# Side-chain swaps in a minibinder against a Viridibacillus glycosyl transferase

The target was a glycosyl transferase from Viridibacillus.

Target sequence: MKIVQIVTKLDTVGGAQSHVLALTKQLCLDGHEVIIMTSQGQLIEEAMAGKSVKIIQLRHLRRDISLMDDYRAFLELRLYLQQIGPELVALHSSKAGVLGRLAAFSLKIPTVFTAHGWAFTEGVQPLKKLLYKQIEKLLAPRTTKIIAVSNYDHELAVQKRVVSKNKITTIHNGIQSNDKQPYFRNNVPKIVMVSRFEKPKRQDLLIEVLSTMKELEWSLELIGDGVELANVKELVNNKGLSHRVRFLGVRNDIETQLQDADIFVLLSNFEGLPLSILEAMRAGLPVIASDVGGIEELVVEGKTGYLVDQNVLNIRKCLVRMIEDRPLRIELGQAGRNFFEDHFLFQKMYDNTVSLYKEALKEKKVKRNVQLLDHNRA

Starting binder sequence: MDFDFDFDLDEEFADFNEDLLDHVEGYGPEGVALIFSFLEFLLSLVLPPSEVRKLARSFLRRARRRSR

This is the structural model for those sequences.
């Protein structure tokens, strides 16, 4: 297949970015021709070096809504799609996914849109939530197939009447397995959180919880970068925790970092299906995670980890249990790894995704043939 | 558009406008109008002006019925 992948930016490591890079790599290995369109492609050039992947930099794609820039971005996308003539356009969340779906629709090219968590989910500002909901409701009839990364996101879109049930399919995120396991050899339990330092992520809440637990032995490593990094560093200092908390920045060795950890935590106001939890499960770490979005589909309460609300005392209880009980950490982590191996392997996600791409191609061909018959009757 | 079997624009516009208008009391009429105008812009990228005007007329007609 000749496939165009559209994603707004691939400049930093993230869940959607890692998904697009892994999917593109495997599509190329299977003999598909893949072109990536993005506004910032720094990660693609490094990750895809020596591969037959073309990268197109979009000039007019902006983060903020601007009618003139958005019109120019639409025209740019349409011109590139017209020149390339792809059989399919696969689009991922964000503005590039909005304008790219419209551009592909205008050219009658089949589209598959992957929602990496809906922009109208719980926790989004009310006016923005309404705007995004209406945008997606407008785009759904103009999209051939839609992938929700979780059953939560699938049901949310159907219940809110954004997408008809026959256009949306749940395909859970998947990552490659490995043979790495946690060492569980730290005398002081090491807690790790891997995420961007920006909304909806709640490193601040984790620091608040740990500030109530100074009497216990623990260390914390925070991996990532973002606009909230300076604020979280200031909070750590104000709580007197600077000697127990390390900021590791952006890392390309997440598997090694997780292998050296004892407890994985992800606190967030909303999520789709976070790849960092899948990475922690693959590493065999026990998980404490916010009970939001699709996270309950990854973390089995009391078996692989704990689902928590935003309450400091409830999060504290879960952390204390894991800090004080090494056999429990090992038991929960092993169960999480087994659950990952059974349900969230990359190959399963990839095969289901490619099958849906082929369905989208076949469906568009049938609709084109019906339109030709009706045109000939007129 | 008459040749596109994926769309019933009259039914789509009715459902779309009713859903948007259900939120006026929560977000205010100015907020809803701004959202409508942006969505009208997006449709204008792929629909002829005559079809986009049908959306706007349907919205205004339904808004007037609700203001009673």
């Amino acid at each position: 297949m000749k496939i165009v992948q559209i994603v707004t930016k691939l400049d930093t490591v993230g869940g959607a970015q890692s998904h697009v890079l892994a999917l593109t790599k495997q599509l190329c290995l299977d003999g598909h021709e893949v072109i990536i369109m993005t506004s910032q492609g720094q990660l693609i050039e490094e990750a895809m070096a020596g591969k037959s992947v073309k990268i197109i930099q979009l000039r007019h794609l902006r983060r903020d809504i601007s009618l003139m820039d958005d019109y120019r971005a639409f025209l740019e996308l349409r011109l590139y799609l017209q020149q390339i003539g792809p059989e399919l356009v696969a689009l991922h969340s964000s503005k590039a996914g909005v304008l790219g779906r419209l551009a592909a629709f205008s050219l009658k090219i089949p589209t598959v849109f992957t929602a990496h968590g809906w922009a109208f989910t719980e926790g989004v500002q009310p006016l923005k939530k309404l705007l995004y909901k209406q945008i997606e409701k407008l785009l759904a009839p103009r999209t051939t197939k839609i992938i929700a990364v979780s059953n939560y996101d699938h049901e949310l879109a159907v219940q809110k009447r954004v997408v008809s049930k026959n256009k949306i399919t749940t395909i859970h995120n998947g990552i490659q397995s490995n043979d790495k396991q946690p060492y569980f050899r730290n005398n002081v339990p090491k807690i790790v959180m891997v995420s961007r330092f920006e909304k909806p992520k709640r490193q601040d809440l984790l620091i608040e919880v740990l500030s109530t637990m100074k009497e216990l032995e623990w260390s914390l490593e925070l991996i990532g970068d973002g606009v909230e990094l300076a604020n979280v560093k200031e909070l750590v200092n104000n709580k007197g925790l600077s000697h127990r908390v390390r900021f590791l920045g952006v890392r390309n060795d997440i598997e090694t970092q997780l292998q050296d950890a004892d407890i994985f935590v992800l606190l967030s106001n909303f999520e789709g299906l976070p790849l960092s939890i899948l990475e922690a499960m693959r590493a065999g770490l026990p998980v404490i995670a916010s009970d939001v979005g699709g996270i309950e589909e990854l973390v089995v309460e009391g078996k692989t980890g704990y689902l928590v609300d935003q309450n400091v005392l409830n999060i504290r209880k879960c952390l204390v249990r894991m800090i004080e009980d090494r056999p429990l950490r090992i038991e929960l982590g092993q169960a999480g790894r087994n659950f990952f191996e059974d349900h969230f392997l990359f190959q399963k996600m990839y095969d289901n995704t490619v099958s849906l791409y082929k369905e989208a191609l076949k469906e568009k061909k049938v609709k084109r043939n019906v339109q030709l018959l009706d045109h000939n009757r007129a | 558009m008459d040749f596109d079997f994926d769309f019933d624009l009259d039914e789509e516009f009715a459902d779309f406008n009713e859903d948007l208008l259900d939120h006026v009391e929560g977000y205010g009429p100015e907020g809803v109008a701004l959202i409508f105008s942006f969505l009208e812009f997006l449709l204008s990228l792929v629909l002829p002006p005559s079809e986009v005007r049908k959306l706007a007329r349907s919205f205004l007609r339904r808004a007037r019925r609700r203001s009673r």

Every structure was predicted, and every effect came from comparing computed interfaces, so nothing here was measured.

## L20F

L20, in the binder's first helix, lay against target residues L130 and Q134. With phenylalanine in its place, the design scored below the starting sequence, and leucine was kept. The variant could not be placed reliably on the target, so its contacts were unknown. A rigid ring may have fitted poorly in a space that suited the smaller leucine.

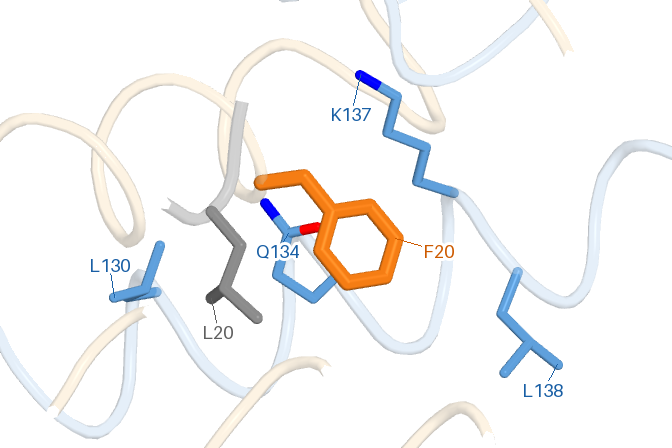
L20F laid onto the earlier design's pose near target L130, Q134, K137 and L138, with the old side chain in gray, the new one in orange and target residues in blue. In every panel, a dashed line is a polar contact in that particular model; the description keeps to bonds found in a majority of the models.

## L45M

In the binder's second helix, L45 rested on the aromatic rings of target Y71 and F74. Swapping it for methionine reduced predicted binding, and the starting design remained the best so far. No dependable model of the complex emerged. Both side chains are nonpolar, which suggested that shape mattered: branched leucine may have suited these rings better than a slender, flexible chain.

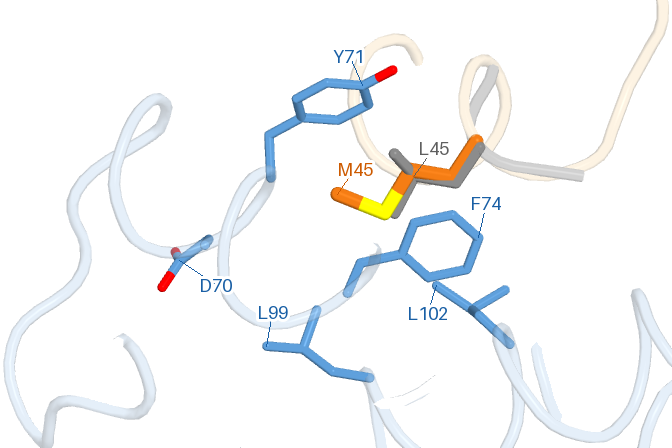
L45M with target D70, Y71, F74, L99 and L102.

## V46W

The neighbouring binder residue, V46, sat among target F74, L102 and F105. A design with tryptophan here scored far below the starting one and was set aside. Its position on the target was uncertain, but crowding was a likely cause, since a site that accommodated valine between three hydrophobic side chains may have had no room for a double ring.

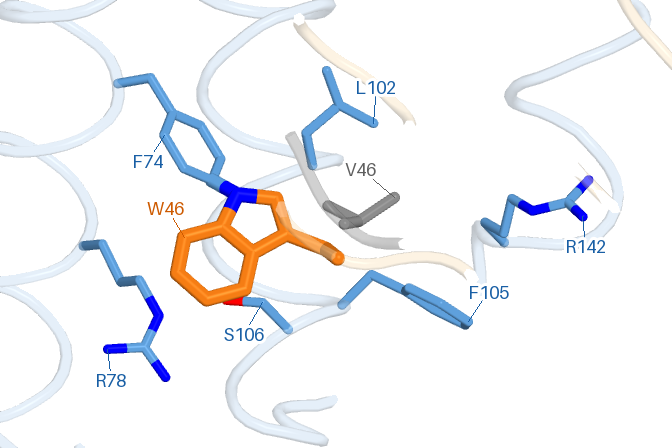
V46W with target F74, R78, L102, F105, S106 and R142.

## F7Y

F7, in the binder's N-terminal loop, touched target F105 and P141. The swap to tyrosine added a single hydroxyl group. Predicted binding was reduced, so phenylalanine stayed. With no trustworthy pose to inspect, one could only infer that a polar tip was unwelcome beside these nonpolar partners.

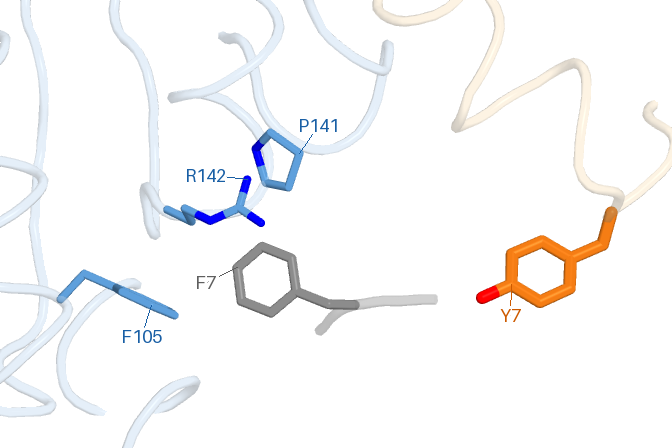
F7Y laid onto the earlier design's pose, with target F105, P141 and R142.

## D6W

D6, in the same binder loop, lay against target K367 and formed a salt bridge with it. The tryptophan variant scored below the starting design and was dropped. It had no well-defined placement on the target. Removing the negative charge ruled out the salt bridge, although the added bulk could equally have been responsible.

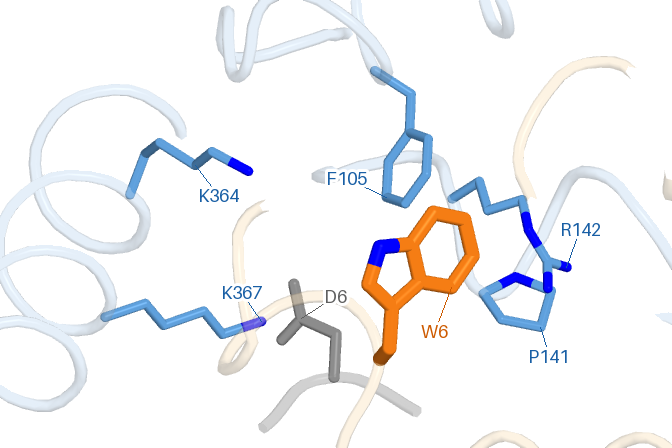
D6W laid onto the earlier design's pose, with target F105, P141, R142, K364 and K367.

## H23D

H23, in the binder's first helix, leaned on target L130. Replacing it with aspartate improved predicted binding, and this became the best design so far.

D23 still touched L130, and it added a salt bridge to target K133 and a hydrogen bond to target Q134. Nearby contacts shifted too. Binder D19 exchanged its salt bridge to K133 for one to target R161, binder D15 lost its bridge to target K137, and binder V24 took over from L20 against L130. The likely advantage was that a carboxylate suited this lysine-bearing face of the target better than a largely neutral histidine.

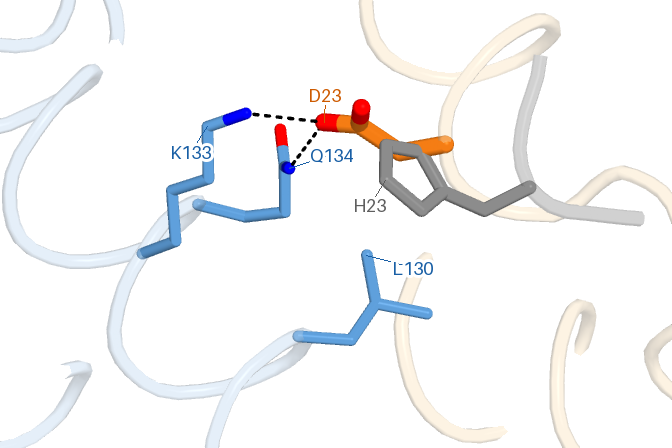
H23D with target L130, K133 and Q134.

## G31E

G31, in the binder's second helix, had no consistent contact with the target. With glutamate there, the design scored far above the one carrying H23D alone, and both swaps were carried forward.

E31 only grazed target L127, which hardly explained so large an effect. Glycine makes a backbone flexible, whereas glutamate favors a helix, so the swap may have steadied the helix that presented most of the binder's hydrophobic contacts.

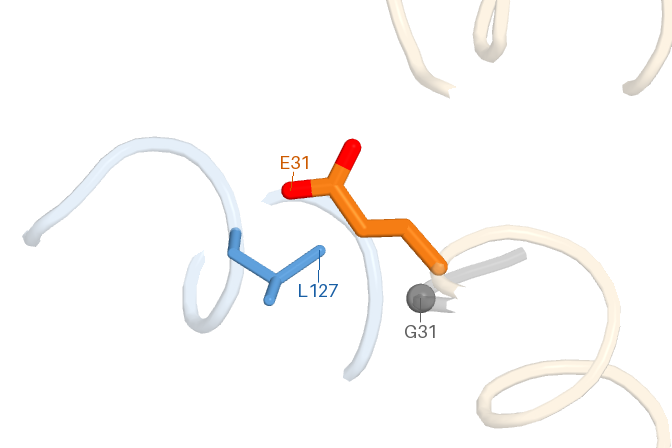
G31E with target L127.

## E12W

E12, in the binder's first helix, formed a salt bridge with target R142. Predicted binding was reduced when tryptophan replaced it, and glutamate was retained. W12 settled against target L138 and P141, but the salt bridge was gone, as were the contacts of binder F7 with target F105 and binder F16 with target Q134. The new nonpolar contacts apparently did not make up for a charge that could reach the arginine.

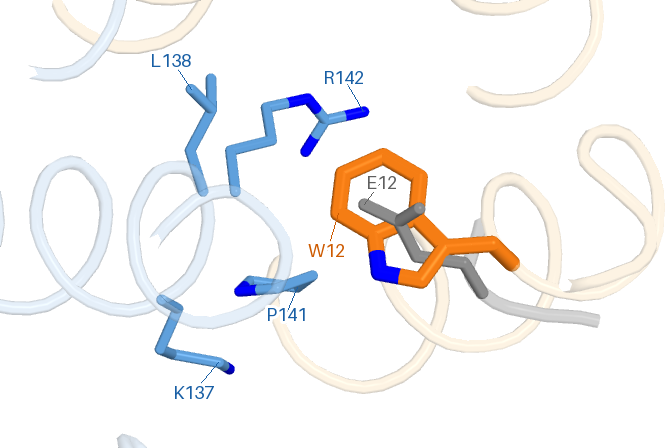
E12W with target K137, L138, P141 and R142.

## D2M

Near the binder's N-terminus, D2 just brushed target K108. A swap to methionine left predicted binding essentially unchanged and was not adopted. M2 found no regular partner on the target, consistent with a loose chain end that contributed little with either side chain.

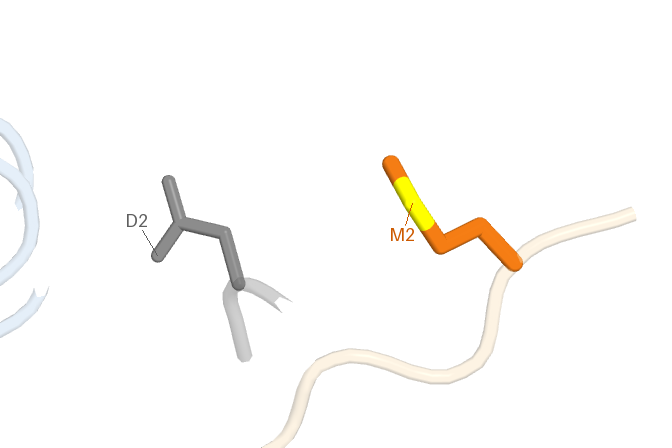
D2M with the old binder laid onto the new pose and no target residue close enough to be drawn.

## L9D

L9, in the binder's first helix, made only glancing contact with target R142. Its aspartate variant scored below the best design so far, so leucine remained.

D9 formed no lasting contact with the target, even with that arginine. Binder F16 lost its hold on target Q134 and K137, and binder F7 left target F105, while binder D23 and I35 gained packing against Q134 and binder L42 against target L138. These scattered changes suggested that leucine had helped to position the first helix, a job that a short, charged side chain might do poorly.

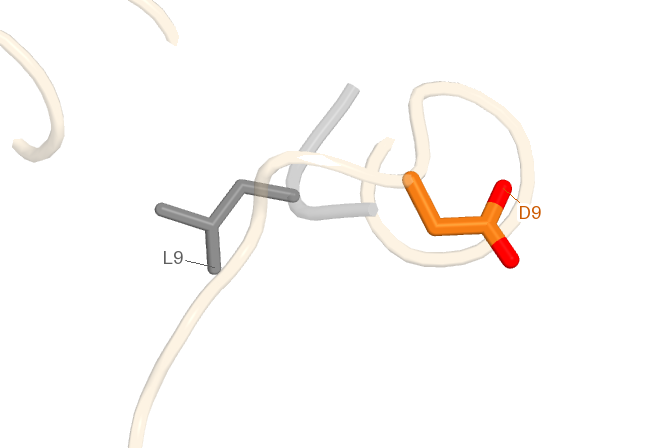
L9D with the old binder laid onto the new pose and no target residue near enough to show.

## F16Y

In the best design so far, F16 of the first helix lay across target Q134, K137 and L138. Changing it to tyrosine reduced predicted binding, and the swap was discarded. Y16 still rested on K137 and L138, but a hydrogen bond to the backbone of Q134 replaced the packing against that residue. The site probably preferred a wholly nonpolar ring, since a hydroxyl must shed water to enter an interface and one hydrogen bond does not always repay that cost.

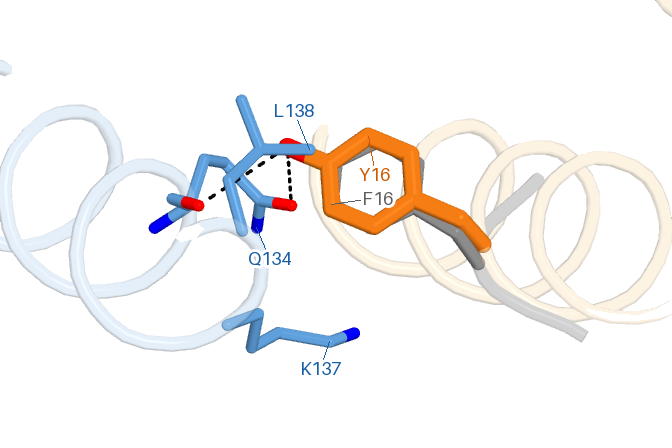
F16Y with target Q134, K137 and L138.

## F16R

The same binder phenylalanine, with its contacts to target Q134, K137 and L138, was next swapped for arginine. This design scored far below the best so far, and F16 stayed. R16 held no stable contact with the target, and the salt bridges from binder E12 to target R142 and from binder D19 to K137 disappeared. The swap probably did harm in two ways, removing the nonpolar ring and bringing a positive charge toward an already basic surface.

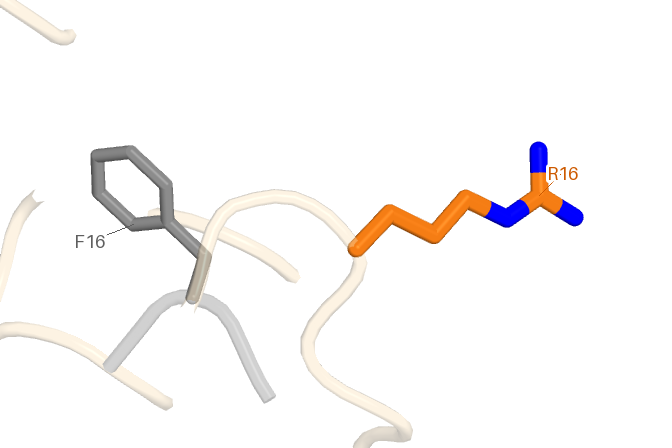
F16R with the old binder laid onto the new pose and no target residue within drawing distance.

## L55F

L55 belonged to the binder's third helix and had no persistent contact with the target. Phenylalanine at this position improved predicted binding, and the swap joined H23D and G31E in the best design so far.

F55 did not engage the target either. Elsewhere, binder L42 gained a contact with target L138, while binder F7 and F38 lost theirs with target F105 and L131, respectively. These changes offered no clear explanation. The larger side chain may have altered how the binder's own helices packed together.

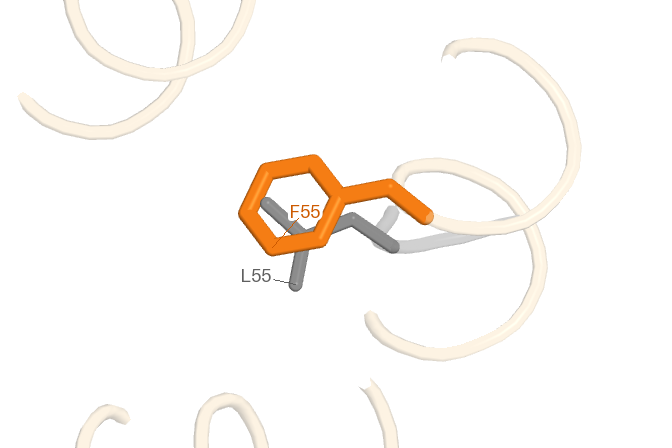
L55F, with no target residue close enough to appear.

## E12D

Binder E12 now touched target P141 as well as pairing with target R142. Aspartate kept the charge on a side chain one carbon shorter. The design scored below the best so far and was not taken further.

D12 held neither contact. Binder F16 also came away from target Q134, although binder D23 gained a salt bridge to target K137 and binder F38 regained target L131. Together with E12W, this suggested that the position needed both the charge and the reach of glutamate.

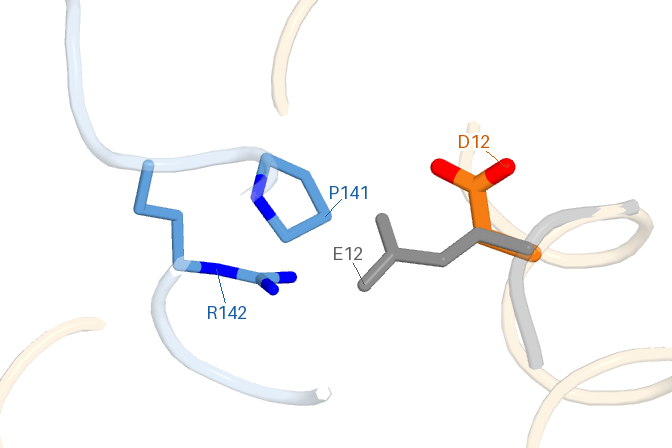
E12D with target P141 and R142.

## F5S

F5, in the binder's N-terminal loop, had touched target Q371 in the starting design but by now had no regular partner. With serine in its place, predicted binding was about the same, and the best design so far stood. S5 also stayed free of the target. Such indifference to a large change in size and polarity implied a minor role for this position.

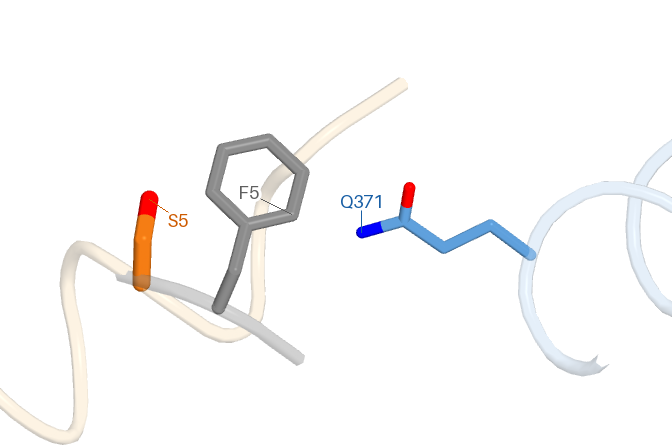
F5S with target Q371.

## H23D, G31E and L55F together

The best design overall carried H23D, G31E and L55F. It scored far above the starting design, and its interface was predicted with confidence.

Final binder sequence: MDFDFDFDLDEEFADFNEDLLDDVEGYGPEEVALIFSFLEFLLSLVLPPSEVRKFARSFLRRARRRSR

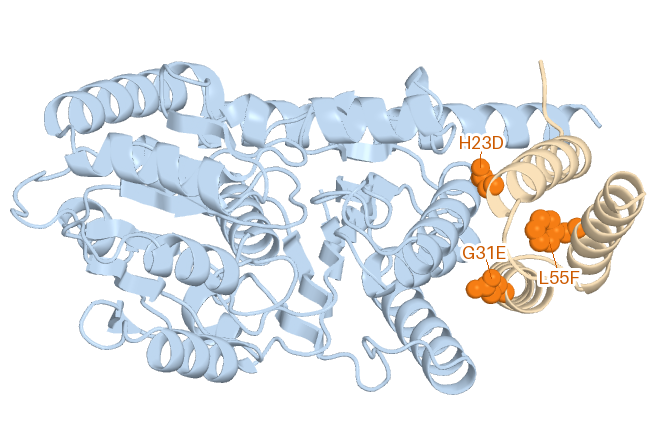
The whole final complex, with the target in pale blue, the binder in pale orange and the side chains that differ from the start as orange spheres.

The predictions favored a binder that matched two kinds of target surface. One was largely hydrophobic and included target L67, Y71, F74, L102, F105, L131, I135 and L138. The binder's second helix covered it with I35, F38, L39, F41, L42, L43, L45 and V46, while binder V24 and Y27 extended the contact around target L130. Where this face was varied, branched side chains were preferred: leucine over methionine at 45, and valine by a wide margin over tryptophan at 46.

The other surface was basic, and the first helix met it with acids. Binder E12 paired with target R142, D19 with target K137 and R161, and D23 with target K133 and the neutral Q134. Between these acids, the predictions favored phenylalanine at 16 and leucine at 20. They also favored leucine at 9, glutamate at 31 and phenylalanine at 55, which had little or no target contact and may have supported the binder's own shape. In the N-terminal loop, positions 2 and 5 tolerated the swaps tried, whereas D6 and F7 were better left alone in the starting design.

For predicted binding, the changes to avoid were extra bulk at binder positions 20 and 46, a hydroxyl or especially a positive charge at 16, and a side chain at 12 that lacked the charge or length to pair with target R142.